Our target is the SUF system FeS assembly protein from Deinococcus: MLPEALARQIITDHSQHPRGRGEIAGVPHATRENPGCGDQVTVWARVEGGRLLEVRFTGRGCAISQASASLMTQALAGKGLEEARALAARYRAMVMGEAPPDPALGDLVALGGVSRLHARRKCALLAWQALEAALAGPHE

We began with this nanobody, numbered sequentially along its chain: QVQLQESGGGLVQPGGSLRLSCAASGTTYGLAFMGWYRQAPGKERELVASILASGRTIYAESVEGRFTISRDNVKNTLYLQMNSLKPEDTAMYYCRDYFTESWGQGTQVTVSS

Computed backbone of the complex, before any changes:
Amino acid sequence: MLPEALARQIITDHSQHPRGRGEIAGVPHATRENPGCGDQVTVWARVEGGRLLEVRFTGRGCAISQASASLMTQALAGKGLEEARALAARYRAMVMGEAPPDPALGDLVALGGVSRLHARRKCALLAWQALEAALAGPHE
Amino acid sequence: QVQLQESGGGLVQPGGSLRLSCAASGTTYGLAFMGWYRQAPGKERELVASILASGRTIYAESVEGRFTISRDNVKNTLYLQMNSLKPEDTAMYYCRDYFTESWGQGTQVTVSS
């Protein structure tokens, strides 16, 4: 959907100047890793009144994993939990090539080209999997 | 399904200003992913400025600080404010809707020395 050069510029900007980088004291968090690439992302989620008020992350990895995490923190801040889960599902569908990029994803559409890069799909989902784990609580 | 029409071009002296407009019609998502491009004679079309869904703006180095991209979602119009114009800015200027991959017809900007 976006021109490749523009998508690369957005990914580069978010990987080099991440939004939402850091920790949040006293809130749920979880870590996910992609051992094949050496990616590691930890996500903190502050939830109040059924709303995901703030998301932050730390970690290391490829430009795609870091940009995805950075974009995630912007996209989800202030959303109700059900809205956040719906957006995550739409994002996953785009990354997996199961649906085309959707304007409702906002700047996340910059990662739409990852669907054609099968080895990079895990990188694009890592932060979102960490968020899901942070929100899920202690049971399976 | 999106139609784009540019206006506001013309002849201007170096150091002058122009504001280009791009009126959009058809289905849009609030002009969420829009850009201005330009093409000088004998050159490839080049990116001038973009505005993203987040409102983040991106500029070519040659125009940063002089040009401002903006949008008005009520009027469904994209703008390019061009200040401190130089002869090197002479080109046909096009707006683009990135999501629909639509282009306008272009508006000529000529900066005479």

Every structure and outcome here was predicted by computer, and none was measured in an experiment.

## Mutant 1: I58F

The predicted effect of I58F was stronger binding, so it became the working design. Ile58, in the binder's CDR2 loop, had rested against only the target's Gln9. Phenylalanine kept that contact and also reached Leu6, Ile10 and Asp13. The broad ring probably helped by covering more of this helix face, including two hydrophobic side chains.

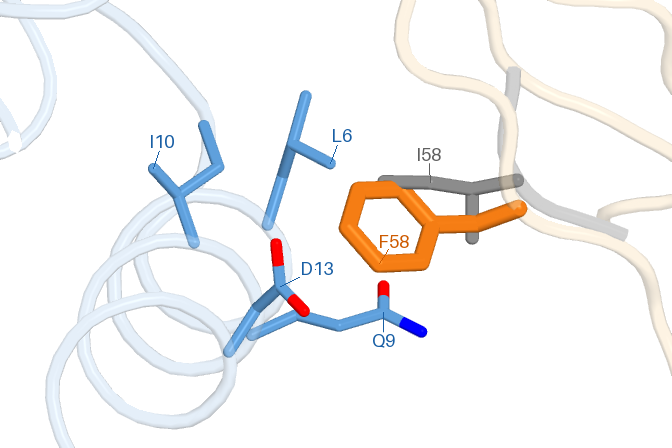
I58F, with the old side chain in gray, the new one in orange, and target residues Leu6, Gln9, Ile10 and Asp13 in blue. The close-ups each come from a single predicted structure, whose polar contacts are dashed; the description keeps to bonds found in a majority of the models.

## Mutant 2: F33Y

F33Y came out of the prediction as probably far looser than the working design. In CDR1, Phe33 had lain against the target's Leu2, Gly106, Asp107 and Val109. With tyrosine, the binder could not be placed reliably. An added hydroxyl may be costly in these partly greasy surroundings, but we had no dependable contacts to check that against.

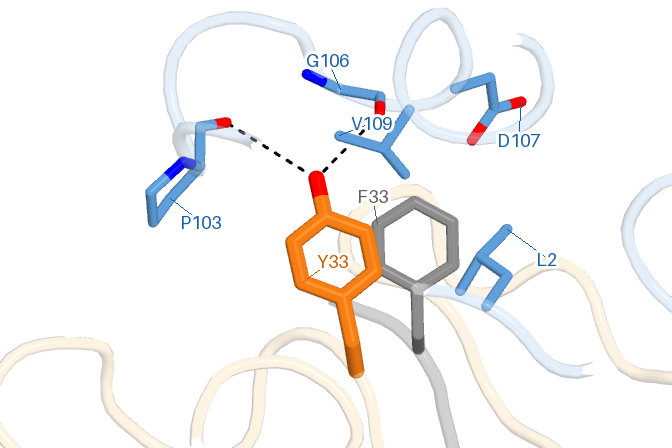
F33Y with target residues Leu2, Pro103, Gly106, Asp107 and Val109.

## Mutant 3: F58L

The F58L variant was dropped, as it was predicted to bind far worse. Where Phe58 had spread across the target helix, leucine only grazed Leu6, Gln9 and Ile10 and no longer reached Asp13. Being hydrophobic was apparently not enough without the ring's reach.

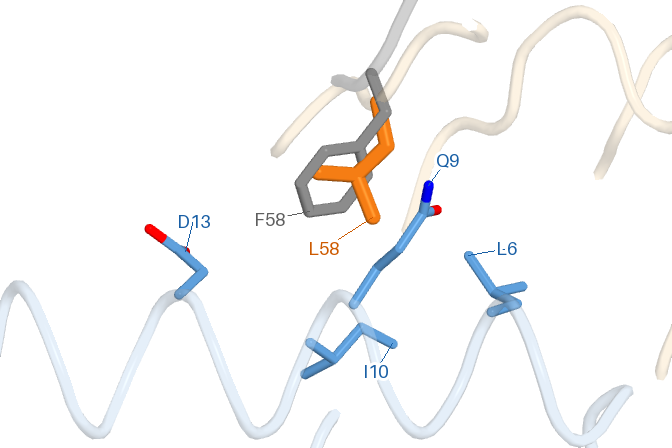
F58L beside the target's Leu6, Gln9, Ile10 and Asp13.

## Mutant 4: F99I

The predicted effect of F99I was much weaker binding, so Phe99 stayed. Both side chains touched the target's Pro103 from CDR3, which leaves the local contact explaining little. Elsewhere, the binder's Phe33 and Leu52 lost their packing against the target's Asp107, and its Ala53 left Gly106, while new contacts formed with the target's Leu2, Pro3 and Ile10. Perhaps isoleucine, which branches close to the backbone, nudged the whole binder into a poorer position.

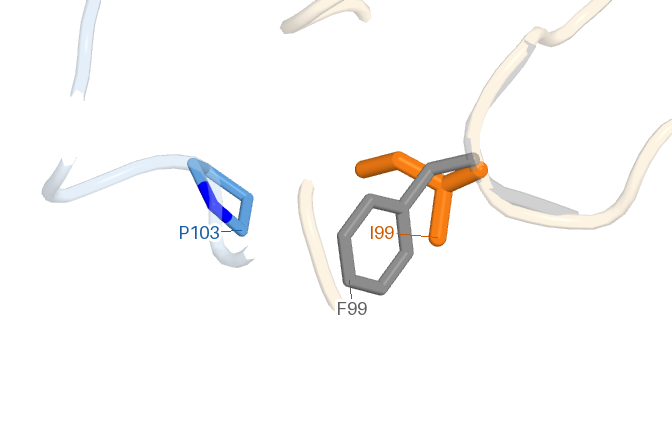
F99I near the target's Pro103, with the old binder laid onto the new pose.

## Mutant 5: F33I

The prediction flagged F33I as probably tighter than the working design, and we carried it forward alongside I58F. Isoleucine held on to the target's Leu2 but gave up Gly106, Asp107 and Val109. Meanwhile, the binder's Glu101 gained a hydrogen bond to the backbone of the target's Met1, and the binder's Tyr29 parted from Pro103. A smaller hydrophobic residue may have let the binder settle better against the target's N-terminus.

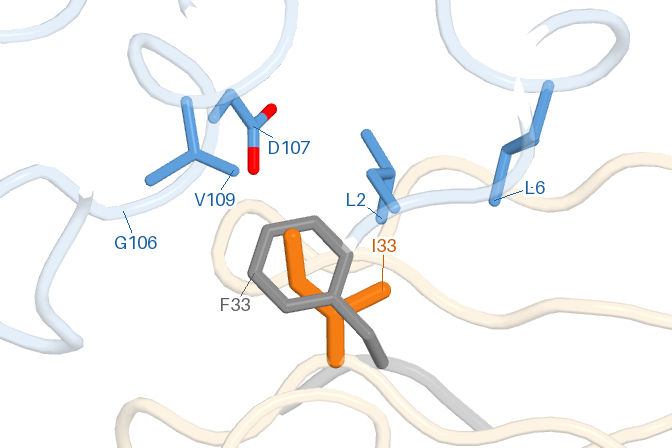
F33I with target residues Leu2, Leu6, Gly106, Asp107 and Val109.

## Mutant 6: L52K

The L52K variant was one to discard, with far worse modelled binding. Leu52, in CDR2, had nestled against the target's Leu6, Ile10 and Asp107. Lysine kept only Ile10 of these and made a hydrogen bond to Gln9. The binder gained other contacts nearby, but its Phe58 lost Leu6 and Ile10, and its Glu101 lost Met1. A charge on this hydrophobic patch probably cost more than new hydrogen bonds could repay.

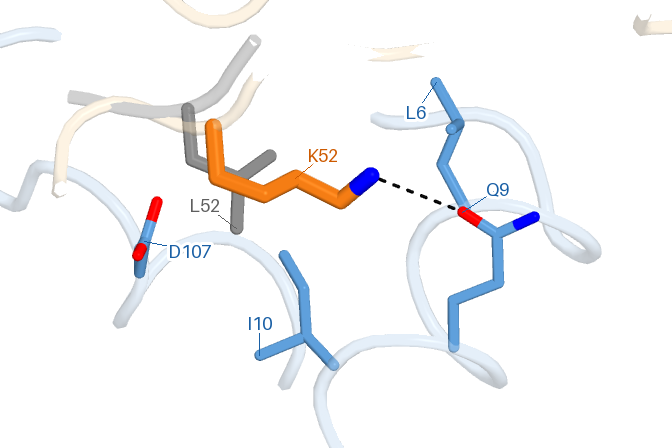
L52K beside the target's Leu6, Gln9, Ile10 and Asp107.

## Mutant 7: S54R

S54R was predicted to weaken binding, and we left it behind. Ser54, also in CDR2, had hydrogen-bonded to the target's Asp107 through both backbone and side chain. Arginine kept only the backbone bond and leaned on the target's Gln74, forming no salt bridge with the aspartate. The bond from the binder's Glu101 to Met1 went too. A short, well-placed hydroxyl seemed to suit Asp107 better than a long chain of opposite charge.

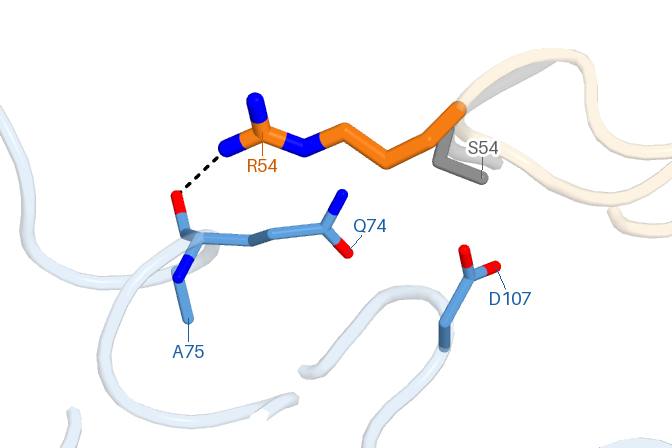
S54R with target residues Gln74, Ala75 and Asp107.

## Mutant 8: Y98V

Y98V was predicted to be indistinguishable from the working design, which stayed as it was. In CDR3, Tyr98 had touched the target's Leu2, Pro3 and Leu6 and shared a backbone hydrogen bond with Met1. Valine retained only Leu2 and Pro3, so a small hydrophobic group there apparently did about as much as tyrosine.

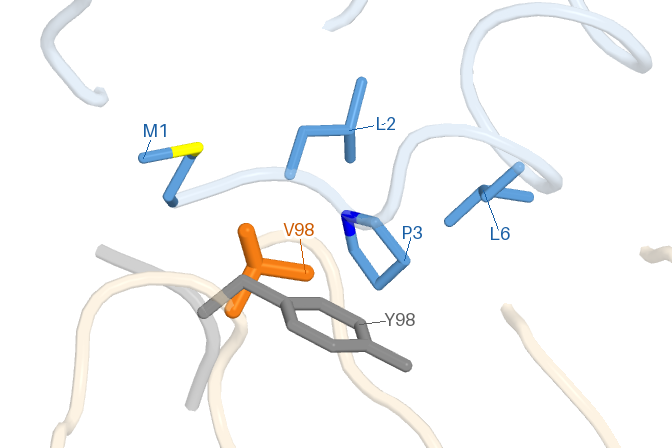
Y98V beside the target's Met1, Leu2, Pro3 and Leu6.

## Mutant 9: F99G

The F99G variant brought no predicted gain or loss and was not adopted. By now Phe99 lay against the target's Asp102, Pro103 and Val109. Glycine merely brushed Pro103, and the binder's Phe58 slipped off Leu6. The ring at 99 thus looked dispensable. The earlier isoleucine penalty may have reflected that residue's shape, or the design still carrying Phe33.

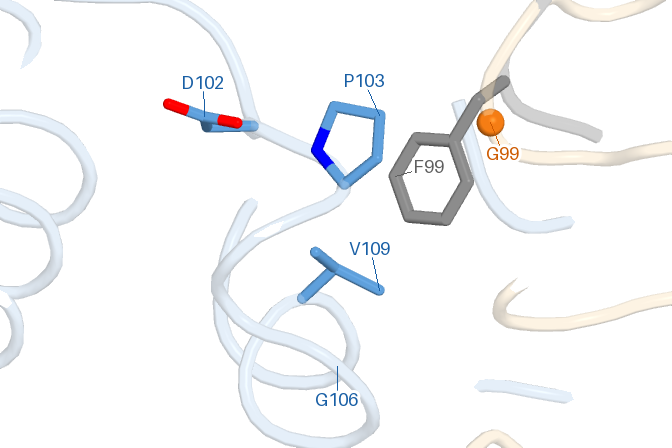
F99G with target residues Asp102, Pro103, Gly106 and Val109.

## Mutant 10: F58W

The predicted effect of F58W was much weaker binding, so we kept phenylalanine. Tryptophan still met the target's Leu6 and Gln9, even hydrogen-bonding to the latter, but it lost Ile10 and Asp13. The binder's Glu101 also let go of Met1. With isoleucine, leucine and tryptophan all faring worse, this site seemed to call for phenylalanine's particular size and shape.

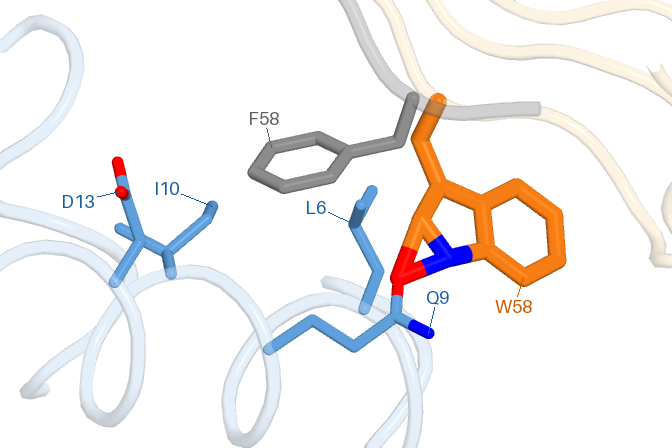
F58W beside the target's Leu6, Gln9, Ile10 and Asp13.

## Mutant 11: S54G

S54G was modelled as probably far looser than the working design. Glycine preserved the backbone bond to the target's Asp107 but had no side chain to make the second one. The binder's Tyr29 regained Pro103, while its Glu101 lost Met1. As with arginine, the result pointed to the serine hydroxyl, and glycine's flexibility may have added to the cost.

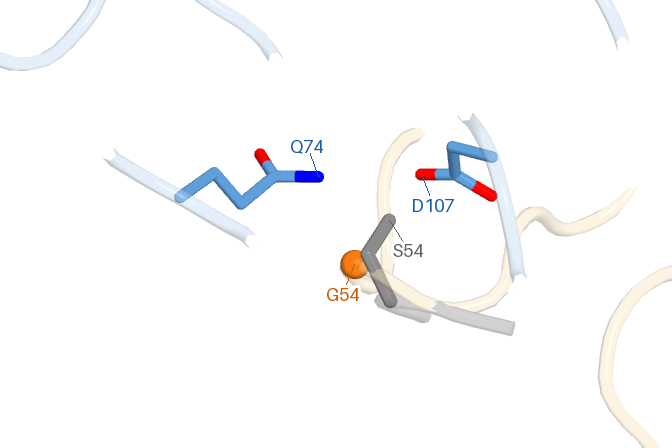
S54G with target residues Gln74 and Asp107.

## Mutant 12: L52F

The L52F variant was set aside because it was computed to bind worse. Phenylalanine kept leucine's contacts with the target's Leu6, Ile10 and Asp107 and added Leu2, and neighbouring binder residues gained contacts too. Notice, though, that the binder's Phe58 lost Leu6. The two rings may have crowded each other, giving more contacts but a poorer fit.

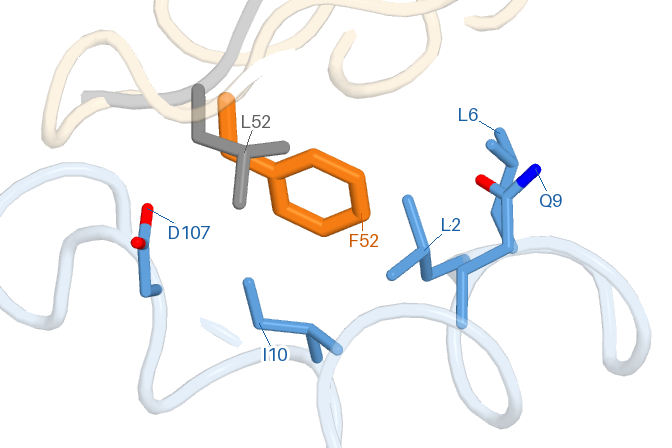
L52F beside the target's Leu2, Leu6, Gln9, Ile10 and Asp107.

## Mutant 13: F99Q

With F99Q, predicted binding got neither stronger nor weaker, and Phe99 remained. Glutamine touched the target's Pro103 but gave up Asp102 and Val109. Like glycine, it suggested that extensive packing from this position contributed little to the working design.

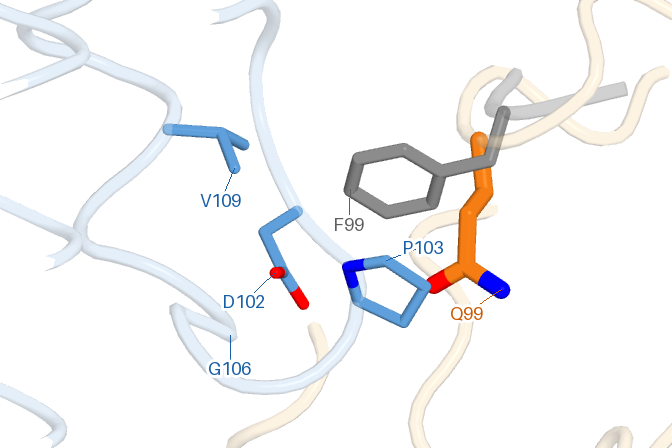
F99Q with target residues Asp102, Pro103, Gly106 and Val109.

## Mutant 14: Y98F

Y98F was predicted to be tighter than the working design, and it joined I58F and F33I. Phenylalanine made the same backbone bond to the target's Met1 and sat against the same Leu2, Pro3 and Leu6, so the contacts did not explain the gain. One possibility is that tyrosine's hydroxyl had been partly buried without a partner. Valine might then have broken even by shedding both an awkward hydroxyl and a useful ring.

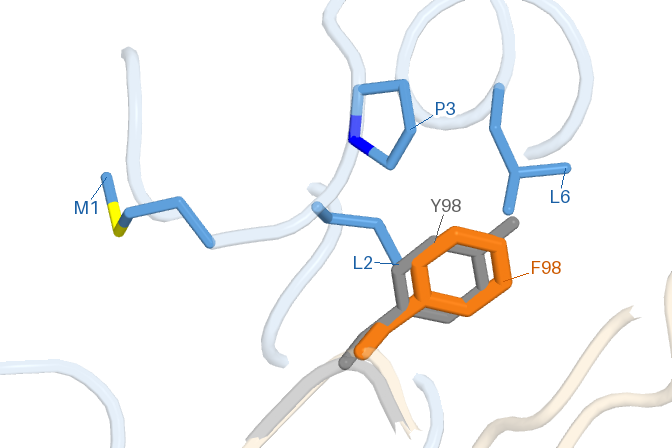
Y98F beside the target's Met1, Leu2, Pro3 and Leu6.

## Mutant 15: I33D

The I33D variant was rejected, being predicted to bind far worse. Ile33 had rested on the target's Leu2, whereas aspartate gave no trustworthy arrangement of the complex. Putting a carboxylate against leucine presumably meant stripping water from a charge with nothing to compensate.

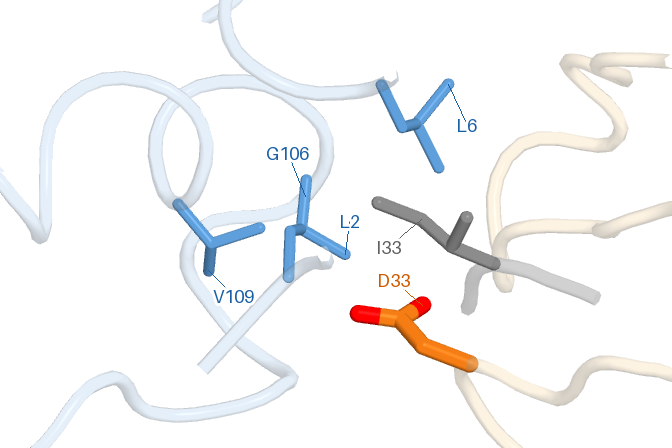
I33D with target residues Leu2, Leu6, Gly106 and Val109.

The best design overall was F33I+I58F+Y98F, which had a confidently modelled interface and was predicted to bind far better than the starting nanobody: QVQLQESGGGLVQPGGSLRLSCAASGTTYGLAIMGWYRQAPGKERELVASILASGRTFYAESVEGRFTISRDNVKNTLYLQMNSLKPEDTAMYYCRDFFTESWGQGTQVTVSS

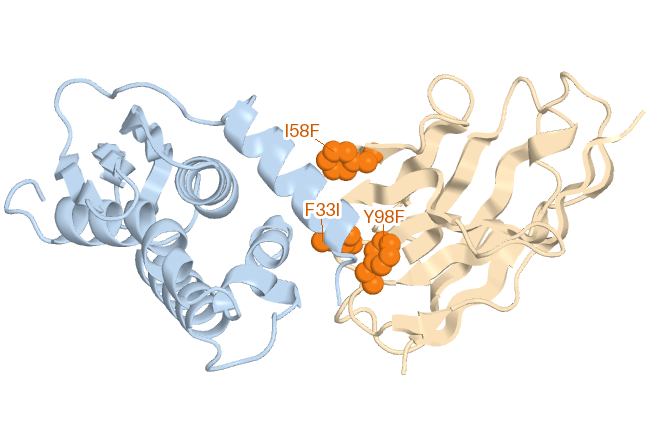
The whole final complex, with the target in pale blue, the binder in pale orange and the F33I+I58F+Y98F side chains as orange spheres.

So what does this target want from a binder? The predictions favored closely fitted hydrophobic side chains against its N-terminus and adjoining helix. On the binder, that meant phenylalanine at 58 across the target's Leu6, Gln9, Ile10 and Asp13, leucine at 52 against Ile10 and Asp107, isoleucine at 33 on Leu2, and phenylalanine at 98 over Leu2, Pro3 and Leu6.

They also favored serine at binder position 54, with its two hydrogen bonds to the target's Asp107. The binder's Arg56 paired with Asp13 and its Glu101 with the Met1 backbone, though neither was tested by an edit. Position 99 was more forgiving, accepting glycine or glutamine once Ile33 was present, although isoleucine had fared badly there before.

Finally, the predictions argued against a hydroxyl or negative charge at 33, a positive charge or extra bulk at 52, losing the serine at 54, and going either smaller or larger than phenylalanine at 58.